# Side-chain swaps in a minibinder against a DUF3558 domain protein

An arginine on a β-strand stands out in this binding site, where it pairs with acidic side chains of the starting binder amid largely hydrophobic contacts. The target is a DUF3558 domain-containing protein from Pseudomonadaceae, and the binder is a helical protein of 85 residues. All structures and outcomes here are computed, with no affinity measurements behind them.

Target sequence: MRFLVALPLLLGAALAHADNGEPVDCASLQAQLPLPLLQQTSGLPLAYARQIAGGCAFTDRDTGQPANYLLGLSAGYENGGRALAKLRRQVQSLSEQLECKAIDGLGEGASACSKPLLGTQVFFIKRDRIHTVTASSPLEYEKPELAAKLRQAAQATAQAWAQRL

Starting binder: MSYKLELLFQLTEVAQDIISSVSFGQMKNPDAAESLLEDPVEEIFENFTKDKGVTKEEYDELKDLADLLIEAAFEMIKALFKVKD

The predicted pose of the binder on its target:
């Protein structure tokens, strides 16, 4: 079953709130992070973008072939006026539960978490929201060395995104 | 070509879509998210194995890989719910 019902109301796209409490839509994200920038930054041969909840998923294949790579960018958690300290504890709890590694340059608490087949997820806090960048590939099953490439792709993309928020 | 990669990529996409929905606050609790993950995974898995002439050995390998992915996705989902308070 998929989420086909969307609809009327997570449109709190009242836009342009400085606090970033609103959903990130894929069209706005692509204007902020054009596909060529994501290709160069991630090192992945991305070619196609689609809307997901709170962001975009980018893949390397258009039609007729299985894709090999997925790069996901999303921002989650309704902000609700949360204190920064609470957001830091939330990211720390994610890091502990998912056995993540701390990363520098994305603010306090930022981390990269890797799981088999699911790939690498980078979490970071900006504008009172937790942002997630995911890099994954089913090829990792057959080529375990891709894990380092996926981790680098997720981290580099997260850094580029953070600079533009 | 490799239907294994097609299957795994489709499962990855479903898992990431559900994780993104949880992160965006569209799920009530982890049991709801788990149900939404399991149903599409079962449907995709059946479509790929039933129509592809898959041997039992291939079926068992694919099921093990799908279970690994689902376990990883559910770990992420539960962690996201625990941190919402």
């Amino acid at each position: 079953m998929r989420f086909l019902v969307a609809l009327p109301l997570l449109l709190g796209a009242a836009l342009a709130h400085a606090d970033n409490g609103e959903p990130v839509d894929c069209a706005s994200l692509q204007a902020q992070l054009p596909l060529p920038l994501l290709q160069q930054t991630s090192g992945l041969p991305l070619a196609y973008a689609r809307q997901i909840a709170g962001g975009c998923a980018f893949t390397d294949r258009d039609t007729g072939q299985p894709a090999n790579y997925l790069l996901g960018l999303s921002a989650g958690y309704e902000n609700g006026g949360r204190a920064l300290a609470k957001l830091r504890r939330q990211v720390q709890s994610l890091s502990e539960q998912l056995e993540c590694k701390a990363i520098d340059g994305l603010g306090e608490g930022a981390s990269a978490c890797s799981k088999p087949l699911l790939g690498t997820q980078v979490f970071f806090i900006k504008r009172d929201r937790i942002h997630t960048v995911t890099a994954s590939s089913p090829l990792e099953y057959e080529k375990p060395e891709l894990a380092a490439k996926l981790r680098q792709a997720a981290q580099a993309t997260a850094q580029a995104w953070a600079q533009r928020l | 070509m490799s239907y294994k990669l097609e299957l795994l990529f489709q499962l990855t996409e479903v898992a990431q879509d559900i994780i993104s929905s949880v992160s965006f606050g569209q799920m009530k609790n982890p049991d709801a998210a788990e149900s939404l993950l399991e149903d599409p995974v079962e449907e995709i898995f059946e479509n790929f194995t039933k129509d592809k002439g898959v041997t039992k050995e291939e079926y068992d390998e694919l099921k093990d890989l799908a279970d690994l992915l689902i376990e990883a996705a559910f770990e992420m989902i539960k962690a996201l719910f625990k941190v919402k308070d």

The binder docks through its first and third helices. Helix 1 runs from the target's Pro138 and Tyr141 past the arginine, Arg50, toward Pro23. Helix 3 lies along the target's Leu117, Leu118, Leu98 and Leu94. Each round is compared with the template, the best design up to that point. Swapped residues always belong to the binder, and the residues they contact belong to the target.

## 1. F24S

Phe24, at the end of helix 1, packs against Pro23, Ala53 and Gly54. With F24S, predicted affinity is essentially unchanged, and the starting design remains the template. Ser24 only grazes the surface, but the binder shifts and its Gln26 reaches Ala53. New contacts may offset the missing ring in this setting.

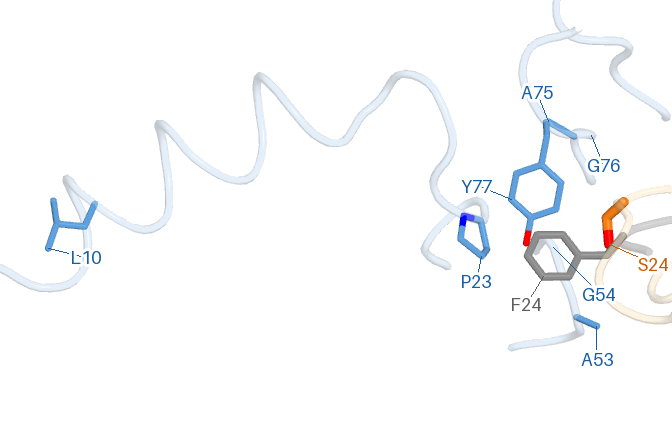
F24S near the target's Pro23, Ala53 and Gly54, with the old side chain in gray, the new one in orange and target residues in blue. These views use one predicted model apiece and draw its polar contacts as dashes; a bond that most other predictions lack is treated as absent in the text.

## 2. F9L/A79W

Phe9 in helix 1 covers Thr59, Ala67, Tyr69, Leu70 and Pro138, while Ala79 in helix 3 rests on Gln97 and Leu98. F9L/A79W is predicted to destabilize the complex severely and is dropped. No reliable binding geometry emerges. Tryptophan may be too bulky for a space that suits alanine, but the swaps cannot be judged separately.

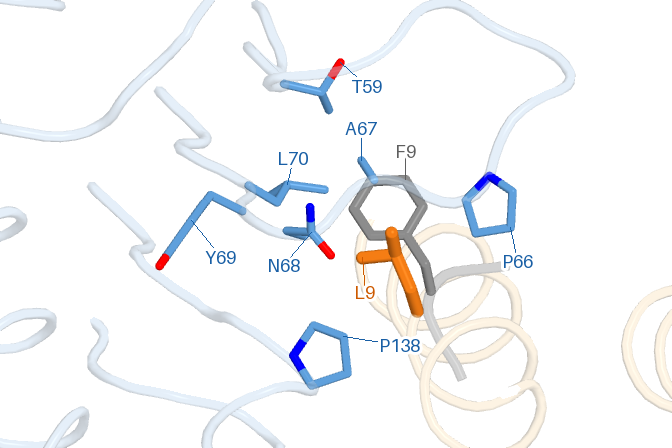
F9L beside the target's Thr59, Ala67, Tyr69, Leu70 and Pro138.

## 3. K4L

Lys4, early in helix 1, lies against Tyr141. Predicted affinity is far lower with K4L, so lysine stays. The binder again has no dependable placement, leaving no contacts to explain the result. One possibility is that the neighboring acidic Glu142 favors a positive charge over a purely hydrophobic side chain.

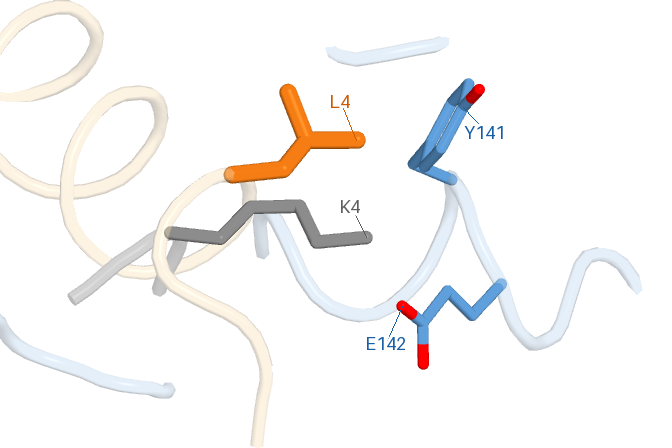
K4L next to the target's Tyr141 and Glu142.

## 4. F9S/V83A

F9S replaces the ring that spans the patch from Thr59 to Pro138. V83A shortens a residue at the end of helix 3 that touches Gln90, Ser93 and Leu94. The modelled interface improves, and this design becomes the template.

Ser9 packs against Pro66 and Pro138 and hydrogen-bonds to the backbone of Ala67. Ala83 still touches Gln90 and Leu94. The binder shifts, bringing its Met1 to Asn68. Smaller side chains may let the helices seat better, although neither swap can claim the gain alone.

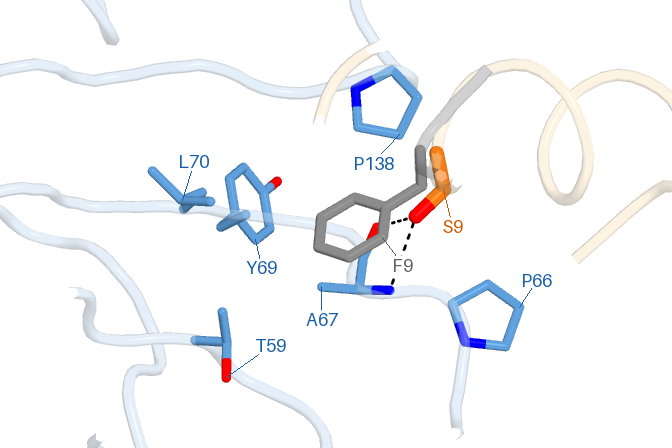
F9S among the target's Pro66, Ala67, Leu70 and Pro138.

## 5. L5F/L69M

Leu5 in helix 1 contacts Pro138, Leu139 and Glu142, and Leu69 in helix 3 sits on Leu117 and Leu118. The L5F/L69M variant is predicted to bind much more weakly and is set aside.

Phe5 extends to Pro66, Ala67 and Asn68, while Met69 keeps Leu117 but loses Leu118. As the binder moves, its Gln16 also loses a hydrogen bond to the Leu118 backbone. The larger ring may displace helix 1, or methionine may fit the leucine pair less well.

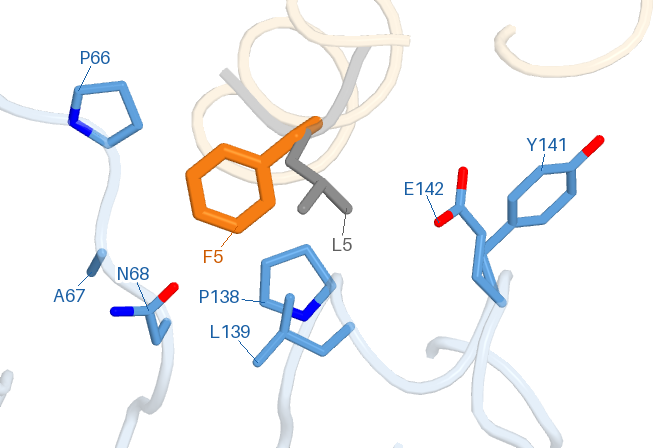
L5F near the target's Pro66, Asn68, Pro138 and Leu139.

## 6. L69H/A83G

Both swaps fall in helix 3, where Leu69 covers Leu117 and Leu118, and Ala83 meets Gln90 and Leu94. With L69H/A83G the modelled interface deteriorates sharply, and the template stands.

His69 scarcely reaches the leucines. In the shifted complex, Gly83 trades its packing for a backbone hydrogen bond to Arg89. A polar ring is probably a poor match for the hydrophobic patch, and glycine may also loosen the end of the helix.

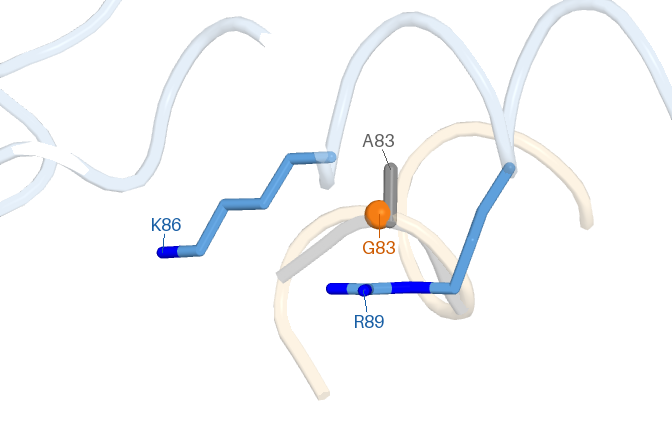
A83G near the target's Lys86 and Arg89, with the old binder superimposed on the new pose.

## 7. L5E/L80W

Leu5 rests on Pro138, Leu139 and Glu142, whereas Leu80 in helix 3 touches only Leu94. L5E/L80W is predicted to stabilize the complex, and both swaps enter the template.

Trp80 keeps Leu94 and reaches Phe123 and Ile130 on the target's strands. Glu5 still packs on Pro138 and Leu139, but places its negative charge near Glu142. Fuller coverage of the hydrophobic surface by tryptophan is the more plausible source of the gain, though it is not tested alone.

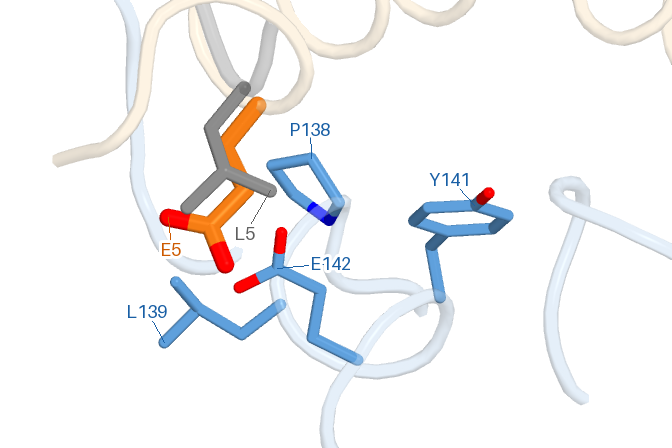
L5E beside the target's Pro138, Leu139 and Glu142.

## 8. K4V/F24H

In this template, Lys4 packs on Tyr141 and forms a salt bridge with Glu142. Phe24 lies on Pro23, Ala53 and Gly54. K4V/F24H is predicted to be very harmful and is not kept.

Val4 retains Tyr141 but cannot form the salt bridge. His24 leaves Pro23 and touches Tyr77 as the binder shifts. Together with round 3, this suggests that the charge at position 4 matters, although histidine may share the responsibility.

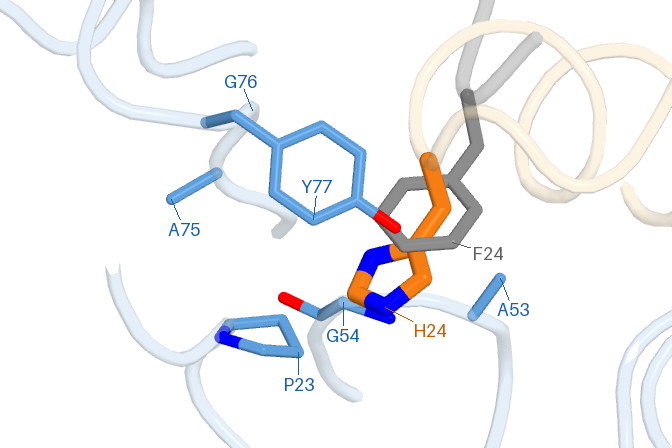
F24H among the target's Pro23, Ala53, Gly54 and Tyr77.

## 9. F24S

F24S now removes the ring from Pro23, Ala53 and Gly54 in a template carrying the swaps of rounds 4 and 7. Predicted affinity is lower, and Phe24 is retained.

Ser24 makes only glancing contact, and the binder's Ser20 loses its hold on Ile52 and the Gly54 backbone. The contrast with round 1 suggests that the value of the ring depends on how the rest of the binder is seated.

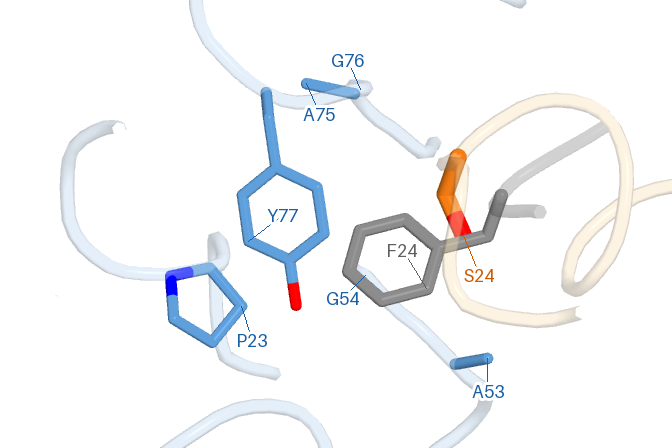
F24S beside the target's Pro23, Ala53, Gly54 and Tyr77.

## 10. E5N/E75I

Glu5 packs on Pro138 and Leu139 close to Glu142, and Glu75 in helix 3 forms a salt bridge with Lys115. E5N/E75I is predicted to bind more weakly, so both glutamates stay.

Asn5 removes the like-charge pairing but touches only Leu139. Ile75 packs on Gln97, Leu98 and Lys115 without balancing the lysine's charge. Losing the salt bridge, the Pro138 contact or both may outweigh the added packing.

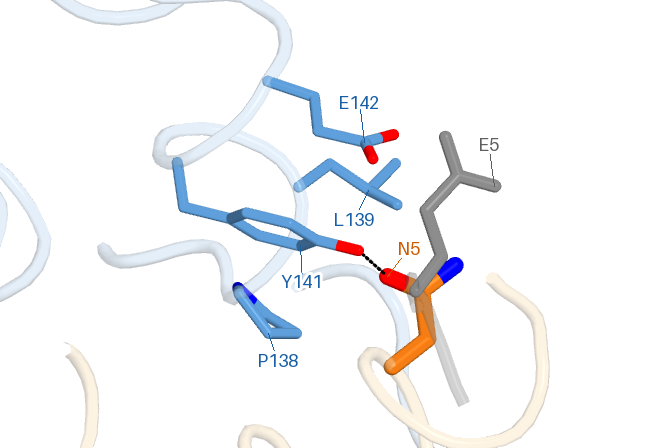
E5N near the target's Pro138, Leu139 and Glu142.

## 11. T12Q

Thr12, midway along helix 1, barely reaches Leu117. Predicted affinity is higher with T12Q, which is carried forward into the template.

Gln12 hydrogen-bonds to the backbones of Leu117 and Ser137 and packs against Pro138. Its longer side chain apparently spans a gap that threonine leaves open, letting the amide link neighboring target loops. Because the swap is made alone, the gain can be assigned to it.

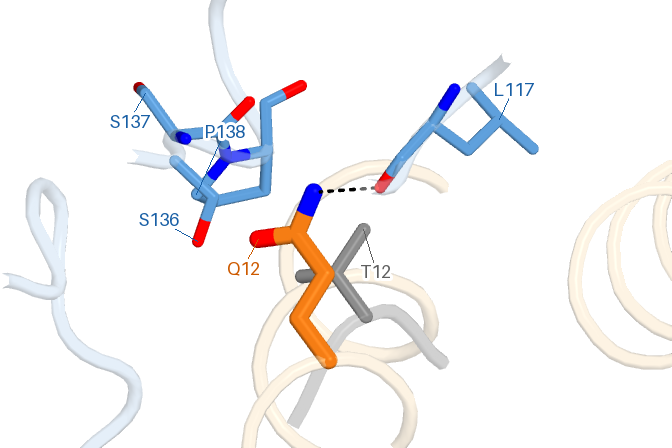
T12Q between the target's Leu117, Ser137 and Pro138.

## 12. F24S

With Gln12 in the binder, Phe24 packs on Glu22, Pro23 and Gly54, and its backbone hydrogen-bonds to Asn20. F24S is predicted to destabilize this complex and is discarded.

Ser24 loses those contacts apart from a light brush with Gly54 and nearby residues. The binder shifts, and its Glu75 no longer forms the salt bridge with Lys115. In this template, the ring may help hold the whole binder in register.

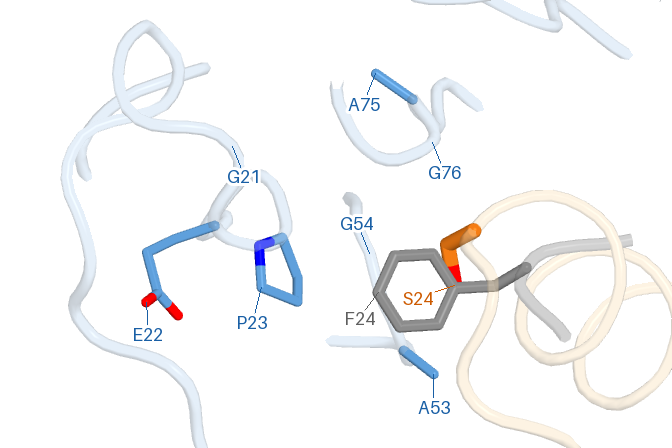
F24S near the target's Glu22, Pro23 and Gly54.

## 13. S21A/F24S

Ser21 in helix 1 only skims Ala53, while Phe24 engages Asn20, Glu22, Pro23 and Gly54. The modelled interface deteriorates with S21A/F24S, and the template is unchanged.

Ala21 is as peripheral as the serine it replaces, and the shift resembles that of round 12. The missing ring is therefore the likely cause, with alanine offering no evident compensation.

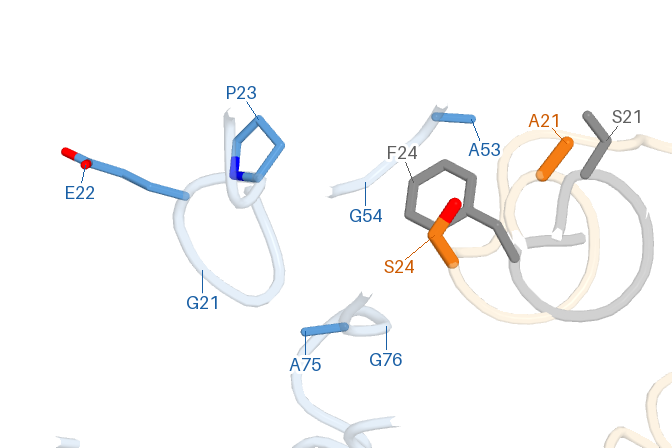
S21A/F24S near the target's Glu22, Pro23, Ala53 and Gly54.

## 14. Q26A

Gln26, in the loop after helix 1, lightly touches His17, Asn20 and Ala53. Q26A is predicted to be harmless but brings no gain, so it is not adopted. Ala26 just grazes Asn20. This side chain probably lies too near the rim to contribute much.

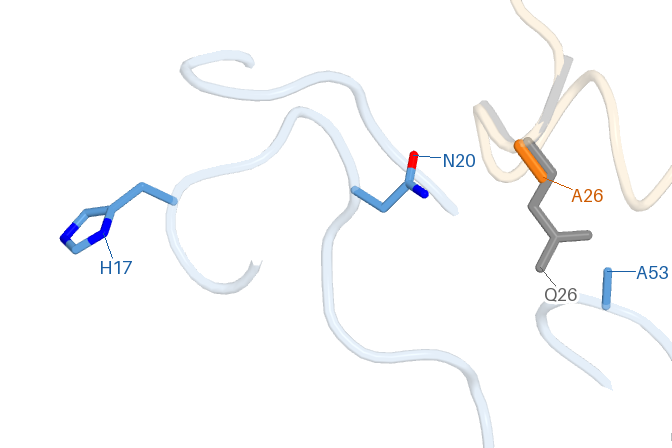
Q26A near the target's His17, Asn20 and Ala53.

## 15. E6Q

Glu6 in helix 1 packs against Pro66. Predicted affinity stays about level with E6Q, and the template keeps glutamate. Gln6 makes the same contact, which suggests that it depends on side-chain shape more than on charge.

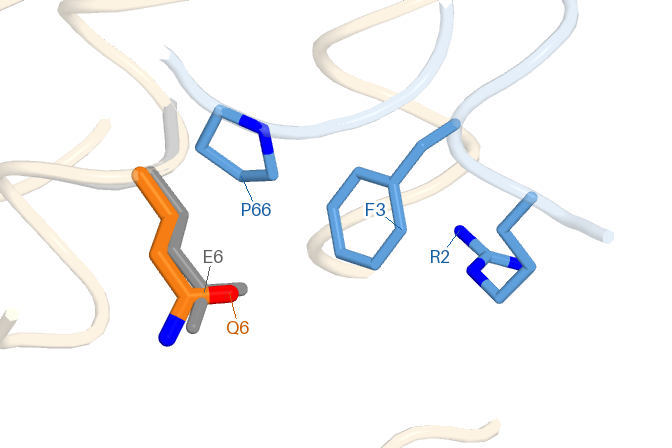
E6Q beside the target's Arg2, Phe3 and Pro66.

## The resulting design

The best design is the template from round 11, which carries L5E/F9S/T12Q/L80W/V83A. It is predicted to bind much more tightly than the starting design, and its interface is modelled with confidence.

Final binder: MSYKEELLSQLQEVAQDIISSVSFGQMKNPDAAESLLEDPVEEIFENFTKDKGVTKEEYDELKDLADLLIEAAFEMIKAWFKAKD

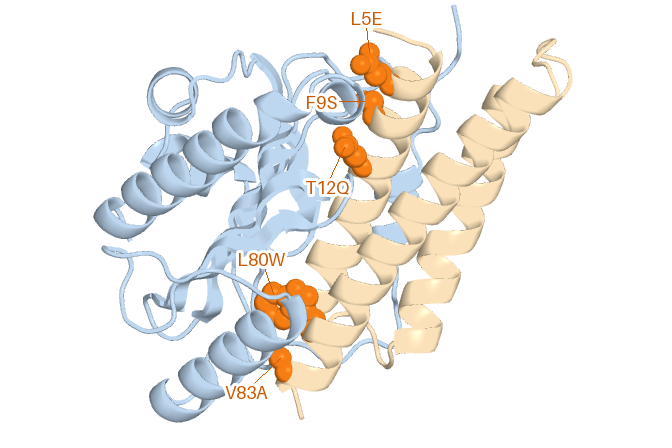
The final complex, with the target in pale blue, the binder in pale orange and the side chains that differ from the start as orange spheres.

## What the target wants from a binder

Along helix 1, the predictions favor polar side chains that reach the target's backbone. The clearest case is Gln12, which links Leu117 and Ser137, while Ser9 bonds to Ala67. The binder's Glu13 and Asp17 pair with Arg50, although neither is varied here. In the improved templates, the helix is best ended by phenylalanine at position 24, packed against Pro23 and Gly54.

Along helix 3, the predictions favor hydrophobic coverage: Leu69 on Leu117 and Leu118, and Trp80 on Leu94, Phe123 and Ile130. Alanines at binder positions 79 and 83 fit the close approach to the target's helix, and Glu75 complements Lys115. The evidence for these choices comes from paired swaps and is less certain.

The predictions argue against replacing the binder's Lys4 with a hydrophobic residue, even though it makes no direct contact in the final model, and against shrinking Phe24 to serine. More tentatively, they disfavor bulky rings at binder positions 5 and 79, methionine or histidine at 69, glycine at 83 and loss of the charge at 75. Binder positions 6 and 26 appear to tolerate the modest changes tried.